Interviewer: The target is a SAV-6107-like HEPN domain-containing protein from Hoyosella, or possibly one domain of it: MRSQMSPAPCVSRPGAGVAAARARDLLRRADQLHAESVSECRADDKFRAAYLAALRGAATVLALYDKPQRRGRRTRNAWVLLEGVSEEWARWSGEFATYSRRRTAFEAGIASATLAEADGLCQLAGEFLDVVHETVFGLREPGAA

The starting design is an 81-residue minibinder: MSEELIKELEELFFAPPEDFYEKIYALFRKIKKEYSREERRKIYLELYRRAEDLYKKAKGTPKAENIKFALKKLIYYIKRP

The predicted pose of the binder on its target:
Amino acid sequence: MRSQMSPAPCVSRPGAGVAAARARDLLRRADQLHAESVSECRADDKFRAAYLAALRGAATVLALYDKPQRRGRRTRNAWVLLEGVSEEWARWSGEFATYSRRRTAFEAGIASATLAEADGLCQLAGEFLDVVHETVFGLREPGAA
Amino acid sequence: MSEELIKELEELFFAPPEDFYEKIYALFRKIKKEYSREERRKIYLELYRRAEDLYKKAKGTPKAENIKFALKKLIYYIKRP
């Protein structure tokens, strides 16, 4: 059996043990993908790793804050779902929107990533994951620069 | 000051692997909170040099993966203190 890390002392919601464990696992995977992006030299691979890291970060937030809804026609697009959590999280979705469109173009074979573009996404994903970490572990103080 | 942070980094590598990710990120958060941009860059460079030395000693052990992860994150933070 794989051993789970102990939850952080500041667990803020009822039922947080399961949701927190899932969130921490998703965030660990996001961190690993981001680290791969940092070390990747090929623009397409760097972009892919950074984008997947950001998606795992969004999934982390959704695991904590996006309750399973009575099913209607909810999208499975993580960025759209993140918009529904709060205005702050919607701002992050907006930051990633251009990159999401670029990813679609890459998958369609229409374009390739540039290294500058991949570096920019890697930096943005890192900023996003820092905020997700602060949220999950309660380490960020309001008003900190 | 950096000496205290280096000790914390070294202690993280002795910690059980399951605790490593939460603790390393808490260390980076502490640095960002407590130090100016200019100070943080110097601290991250110092931590990088120390982690690199530890990695050489830890090759072939389970600790090497945790150290390697830290080296990659430090590269990121050095570029963007």

Where do they meet?

Designer: Binder helices 2 and 4 lie against a largely helical target surface, including Arg24 to Ser39 and Gln123 to Phe137. Every structure and binding outcome here is a computed prediction, with no assay behind it.

Interviewer: Each mutant modifies the incumbent, the best binder so far, and is compared with it. Binder Glu22, in helix 2, forms a salt bridge with target Arg24 and touches Phe137. Is Glu22→Asp a predicted gain in binding?

Designer: Yes, a large one, and it becomes the incumbent. Asp22 keeps the bridge but leaves Phe137. The binder shifts, bringing its Arg29 against target Phe137 and its Lys32 to target Glu134. The shorter acid may allow better seating, though these contacts hardly explain so large a gain.

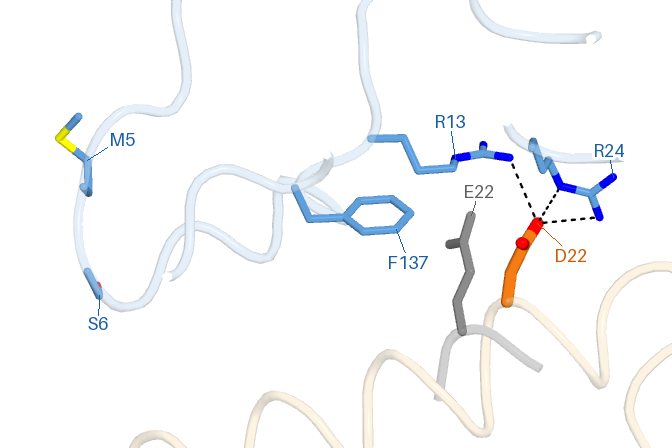
Glu22→Asp near target Arg24 and Phe137, with the old side chain gray, the new one orange and target residues blue. The close-ups each come from a single predicted structure, whose polar contacts are dashed; a bond that most other predictions lack is treated as absent in the text.

Interviewer: Binder Tyr21 rests on target Arg28 and hydrogen-bonds to Asp31, His133 and the Leu27 backbone; binder Lys32 pairs with target Glu134. Is Tyr21→Glu/Lys32→His likely to hurt?

Designer: Yes, predicted binding falls sharply, with no reliable docking. Replacing a ring with an acid near target Asp31 could be costly, but so could losing the lysine's charge.

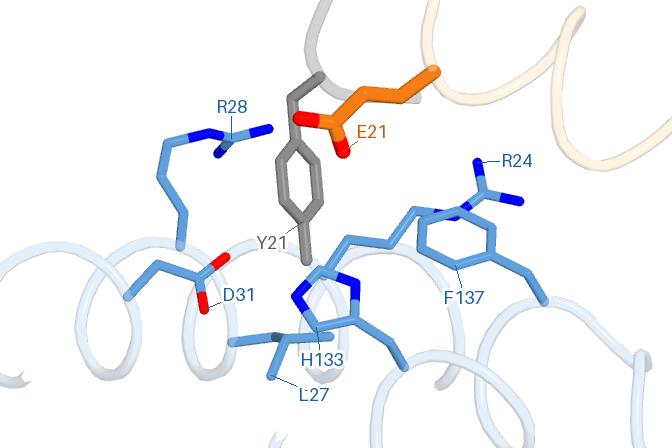
Tyr21→Glu amid target Leu27, Arg28, Asp31 and His133.

Interviewer: Binder Glu18, in helix 2, has no lasting target contact. Does Glu18→Arg at least match the incumbent?

Designer: No, its predicted binding falls far short. Arg18 finds no partner either, and binder Phe69 loses touch with target Gln32. The contacts leave the size of the drop unexplained.

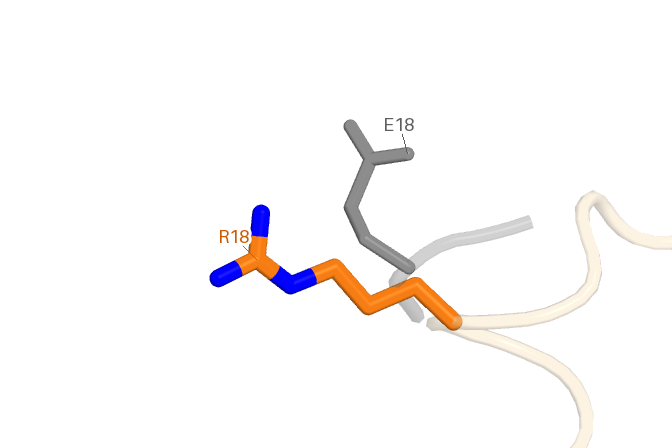
Glu18→Arg, with no target residue near enough to draw.

Interviewer: Binder Asp22 pairs with target Arg24. Binder Tyr76, in helix 4, lies against target His34, Gln123 and Gly126 and hydrogen-bonds to the Glu127 backbone. Should Asp22→Pro/Tyr76→Phe change binding?

Designer: Yes, much for the worse in the prediction. Pro22 trades the bridge for contact with target Phe137, while Phe76 keeps the packing without the hydrogen bond. The binder moves, breaking polar contacts at its Tyr21 and Lys32. Proline may disturb helix 2, but neither substitution is isolated here.

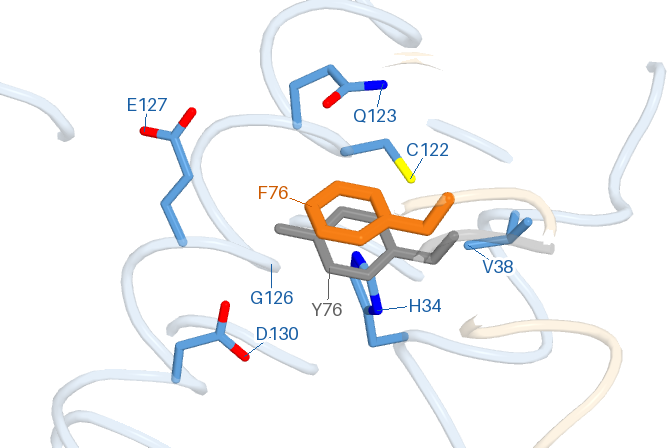
Tyr76→Phe near target His34, Gln123, Gly126 and Glu127.

Interviewer: Binder Pro17 has no steady partner, Tyr25 contacts target Asp31 and His133, Arg29 lies on target Phe137 and Leu139, and loop residue Arg80 grazes target Gln123 and Glu127. Is Pro17→Glu/Tyr25→Trp/Arg29→Tyr/Arg80→Tyr worth pursuing?

Designer: Yes, it is predicted to bind better, and all four carry forward. Trp25 spans target His133, Glu134, Phe137 and Leu139; Tyr29 covers Glu134 and Leu139; Tyr80 rests on Gln123. Glu17 stays free. The binder shifts, and its Tyr21 now hydrogen-bonds to target Gln32. Broader aromatic coverage plausibly helps, though no single substitution can take the credit.

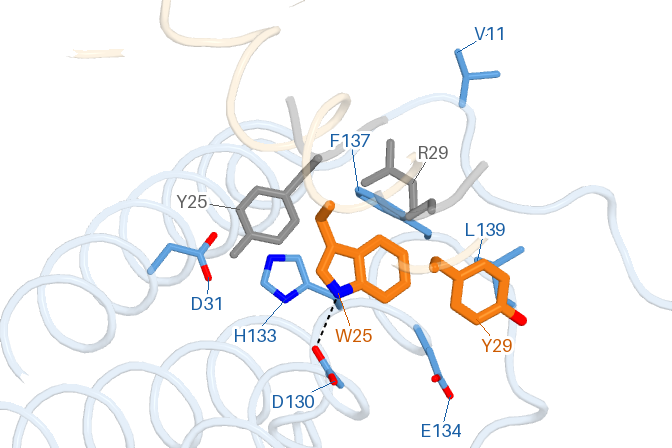
Tyr25→Trp and Arg29→Tyr beside target His133, Glu134, Phe137 and Leu139.

Interviewer: In binder helix 4, Lys73 hydrogen-bonds to target His34, and Tyr77 to target Asp130. Is Lys73→Thr/Tyr77→Pro a predicted gain?

Designer: No, a heavy loss, with no dependable pose. Threonine may be too short to reach, and proline both removes a hydrogen-bond donor and tends to break helices.

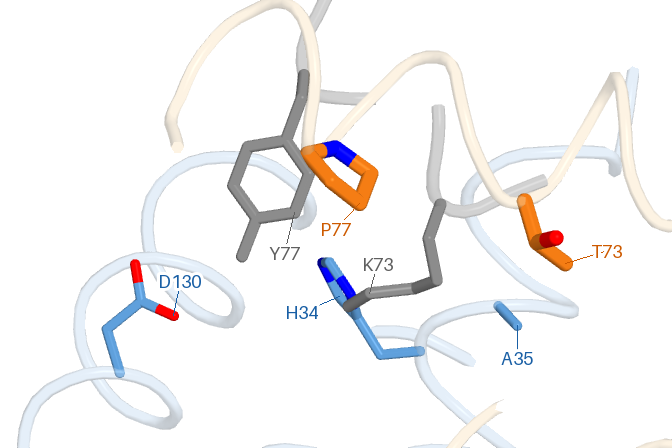
Lys73→Thr and Tyr77→Pro near target His34 and Asp130.

Interviewer: Binder Glu17 is free, Asp22 contacts target Arg24 and Phe137, Lys32 now pairs with target Asp130, and Lys73 bonds to target His34. Is Glu17→Gln/Asp22→Asn/Lys32→Glu/Lys73→Glu likely to hurt?

Designer: Yes, severely in the model, which cannot place the binder with confidence. Two lysines become acids facing a surface that carries Asp31 and Asp130, so repulsion is one possible cause.

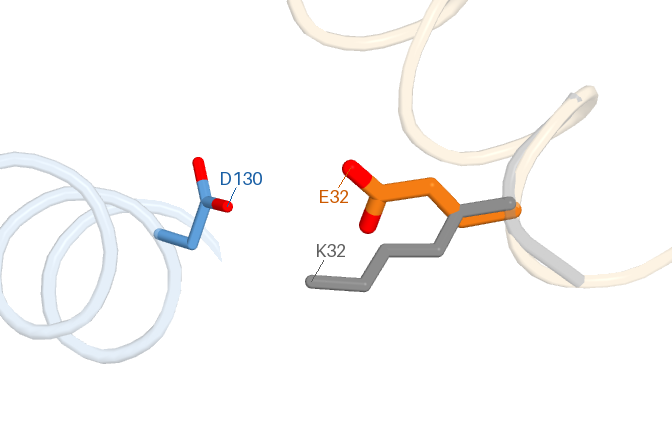
Lys32→Glu near target Asp130, with the mutant overlaid on the earlier design's pose.

Interviewer: Binder Tyr76 nestles among target His34, Val38, Cys122, Gln123 and Gly126, hydrogen-bonding to the Gln123 backbone; Tyr77 bonds to target Asp130. Does Tyr76→Arg/Tyr77→His hold level with the incumbent?

Designer: No, it is predicted to bind far worse. Arg76 gains a salt bridge to target Asp130 but loses Cys122 and Gln123, while His77 only brushes Asp130. A new charge pair apparently cannot replace what the two tyrosines provide.

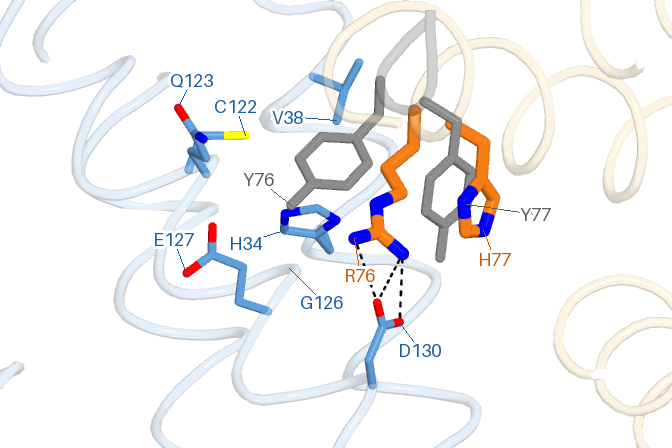
Tyr76→Arg and Tyr77→His near target His34, Val38, Gly126 and Asp130.

Interviewer: Binder Tyr21 contacts target Arg28 and Gln32, and Phe69, in helix 4, covers target Asp31 and Ala35. Should Tyr21→Gln/Phe69→Met leave binding intact?

Designer: No, predicted binding weakens. Gln21 retains only Arg28, and Met69 sits on Gln32 and Ala35. Flexible chains may cover this stretch less well than rings, though either substitution could be responsible.

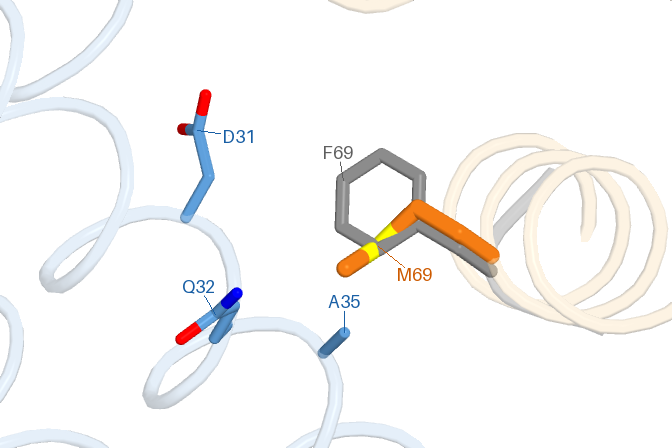
Phe69→Met beside target Asp31, Gln32 and Ala35.

Interviewer: Binder Tyr76 still has its five target neighbours and its backbone hydrogen bond. Is Tyr76→Phe alone worth pursuing?

Designer: Not for binding, which is predicted to stay about the same, so tyrosine remains. Phe76 keeps all that packing, suggesting the ring matters more than the hydroxyl. That points toward Pro22 as the earlier pair's problem, although the background differs.

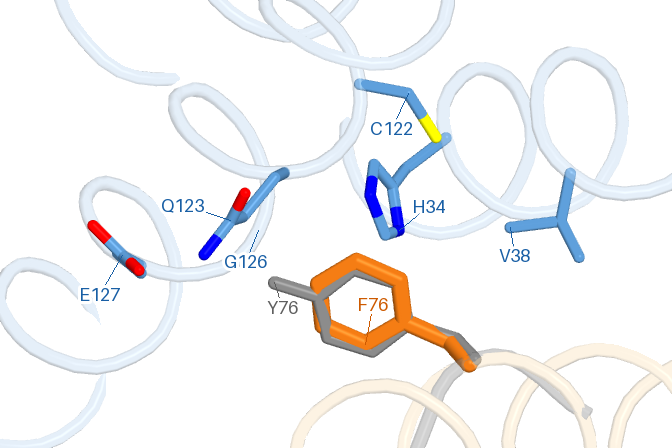
Tyr76→Phe among target His34, Val38, Cys122, Gln123 and Gly126.

Interviewer: Binder Ala26, in helix 2, makes no steady contact, and Tyr77 hydrogen-bonds to target Asp130. Is Ala26→Leu/Tyr77→Arg a predicted gain?

Designer: Yes, and it becomes the incumbent. Leu26 reaches target Phe137, and Arg77 forms a salt bridge with Asp130. Binder Lys73 also pairs with target Asp31. Added hydrophobic contact and better charge matching could each contribute.

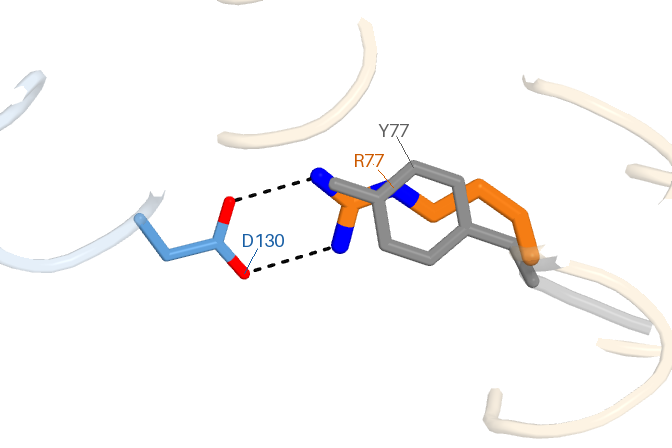
Tyr77→Arg beside target Asp130.

Interviewer: Binder Glu17 now skims target Arg28 and Gln32. Is restoring proline, Glu17→Pro, likely to hurt?

Designer: No, the predicted interaction is about the same, and Glu17 stays. Pro17 just grazes Arg28, so this position seems peripheral.

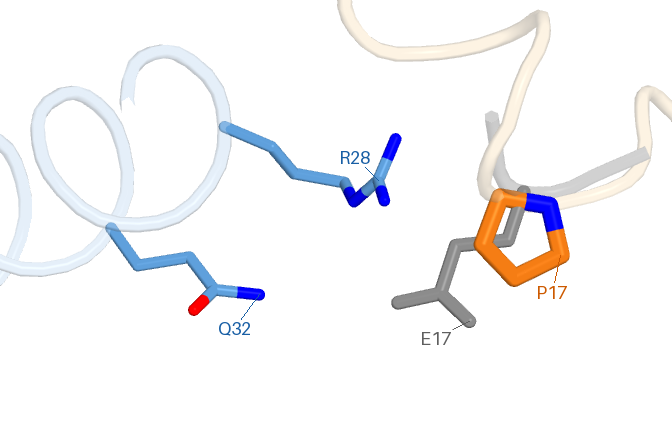
Glu17→Pro near target Arg28 and Gln32.

Interviewer: Binder Tyr29 covers target Glu134 and Leu139, Lys32 brushes target Asp130, Phe69 covers target Asp31 and Ala35, and Tyr80 meets target Gln123. Does Tyr29→Asn/Lys32→Tyr/Phe69→Arg/Tyr80→Val at least equal the incumbent?

Designer: No, predicted binding is far poorer, and no convincing pose emerges. Removing three contacting rings probably costs too much packing, but the individual effects cannot be separated.

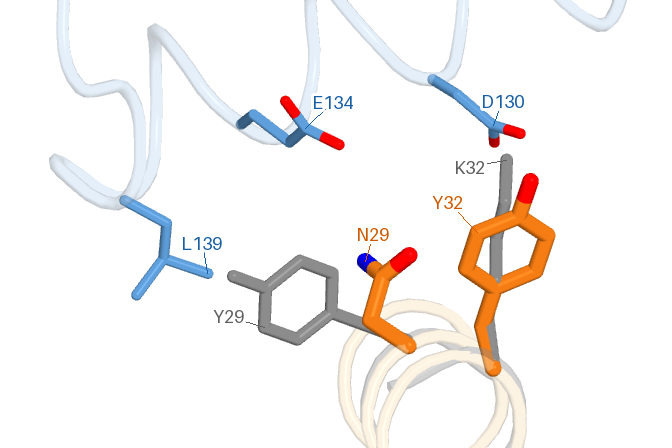
Lys32→Tyr and Tyr29→Asn near target Asp130, Glu134 and Leu139, overlaid on the earlier design's pose.

Interviewer: Binder Asp22 bridges to target Arg24 and touches Phe137. Should Asp22→Leu change binding?

Designer: The prediction leaves it essentially intact, and Asp22 is kept. Leu22 lies against both target residues, so nonpolar contact can apparently stand in for this salt bridge.

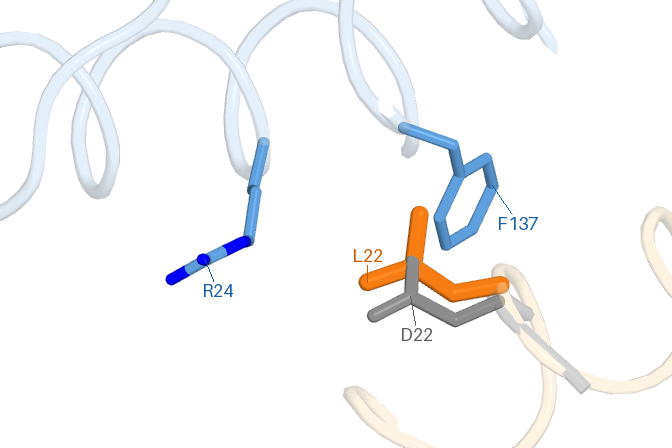
Asp22→Leu beside target Arg24 and Phe137.

Interviewer: Binder Tyr29 rests on target Glu134 and Leu139. Is Tyr29→Phe worth pursuing?

Designer: Not for predicted binding, which hardly moves; Tyr29 stays. Phe29 touches the same pair, so the hydroxyl looks dispensable.

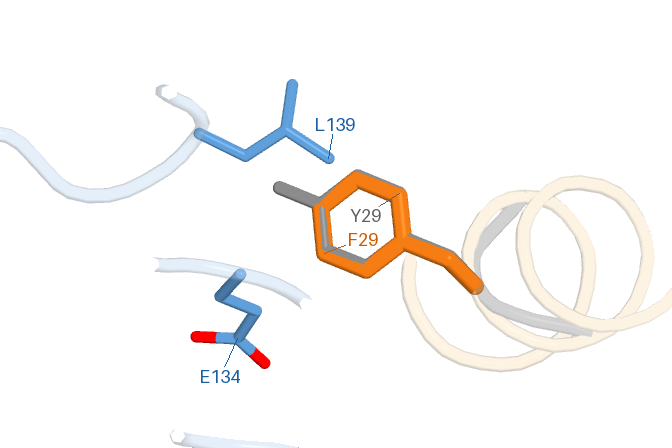
Tyr29→Phe against target Glu134 and Leu139.

Interviewer: Binder Lys79, in helix 4, forms a salt bridge with target Asp119. Is Lys79→Tyr a predicted gain?

Designer: No, it is neutral, and lysine remains. Tyr79 holds no steady contact, suggesting that this outlying bridge contributes little.

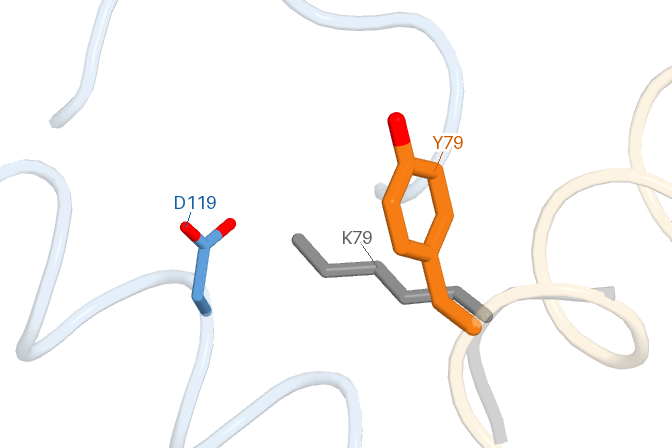
Lys79→Tyr near target Asp119.

Interviewer: Binder Tyr21 lies on target Arg28 and Gln32, hydrogen-bonding to the latter. Is Tyr21→Trp likely to hurt?

Designer: No, predicted binding is comparable, so Tyr21 stays. Trp21 covers both residues without the hydrogen bond; a broad ring seems sufficient.

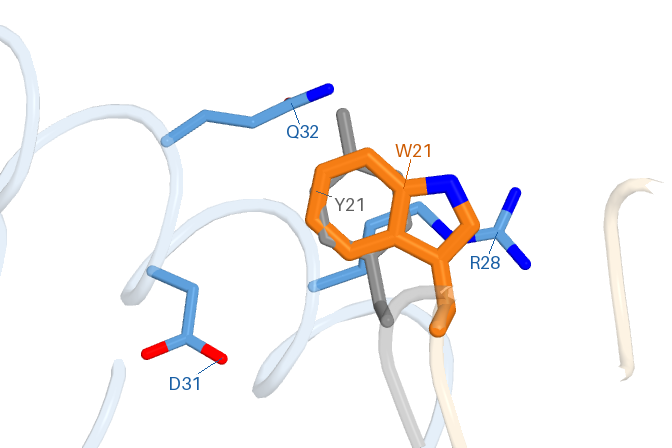
Tyr21→Trp beside target Arg28, Asp31 and Gln32.

Interviewer: Binder Tyr21 contacts target Arg28 and Gln32, Phe69 target Asp31 and Ala35, Lys72 target Ala35 and Ser39, and Arg77 target Asp130. Does Tyr21→Glu/Phe69→Asn/Lys72→Ile/Arg77→Pro keep up with the incumbent?

Designer: No, it falls far behind in predicted binding. Glu21 sits near the like-charged target Asp31, Asn69 and Pro77 lose contact, and Ile72 scarcely reaches Ala35. Binder Lys73 also loses its salt bridge. Repulsion, lost packing and helix disruption may all contribute.

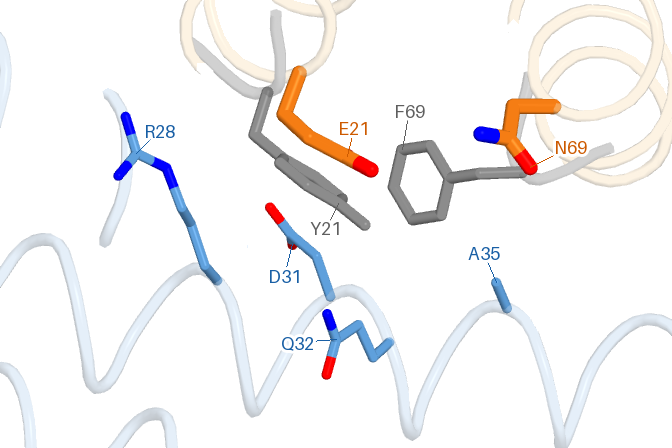
Tyr21→Glu and Phe69→Asn near target Arg28, Asp31, Gln32 and Ala35.

Interviewer: Binder Ile75, in helix 4, touches target Val38. Should Ile75→Thr change binding?

Designer: No, it is predicted to remain much the same, and isoleucine stays. Thr75 still meets Val38, so a smaller branched side chain seems adequate.

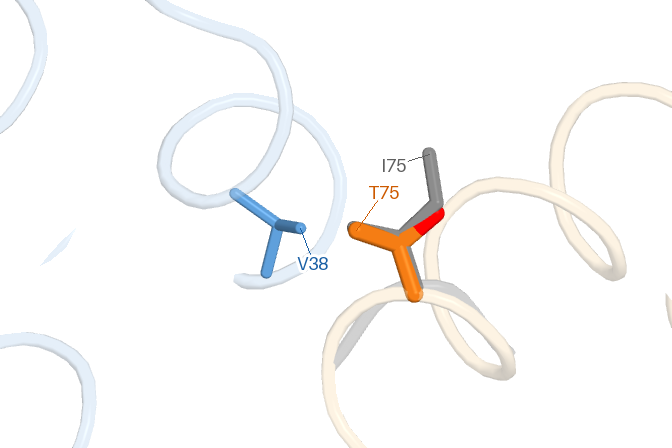
Ile75→Thr beside target Val38.

Interviewer: Which design is best overall?

Designer: The one carrying Pro17→Glu/Glu22→Asp/Tyr25→Trp/Ala26→Leu/Arg29→Tyr/Tyr77→Arg/Arg80→Tyr. It has a confidently modelled interface and is predicted to bind far better than the start: MSEELIKELEELFFAPEEDFYDKIWLLFYKIKKEYSREERRKIYLELYRRAEDLYKKAKGTPKAENIKFALKKLIYRIKYP

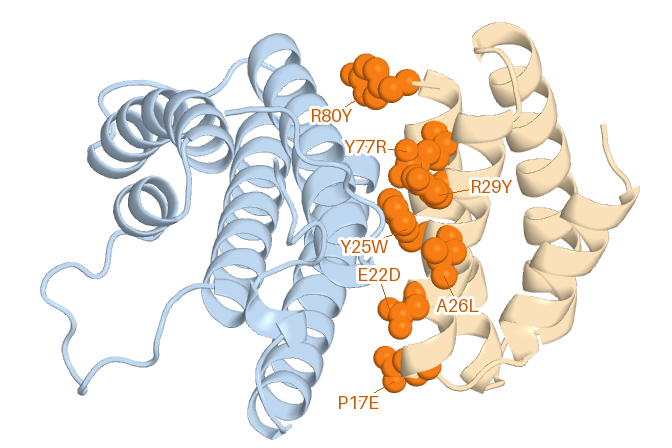
The whole final complex, with the target pale blue, the binder pale orange and side chains that differ from the start as orange spheres.

Interviewer: So what does this target want from a binder?

Designer: The predictions favor broad packing supported by matched charges. On binder helix 2, that means Trp25, Leu26 and an aromatic at 29 over the target patch from His133 to Leu139, plus an aromatic at 21 against target Arg28 and Gln32. Position 22, facing target Arg24, accepts aspartate or leucine.

On helix 4, they favor Phe69 over target Ala35, a ring at 76 among target His34, Val38 and Gly126, and positive residues at 73 and 77 for target Asp31 and Asp130. Several of these preferences come only from combined substitutions. Binder positions 17, 75 and 79 look tolerant, and the hydroxyls at 29 and 76 seem optional.

They disfavor arginine at binder position 18 and, on evidence from combinations, acids at 21, 32 or 73, proline at 22 or 77, and replacing the rings at 21, 29, 69 or 76 with nonaromatic side chains.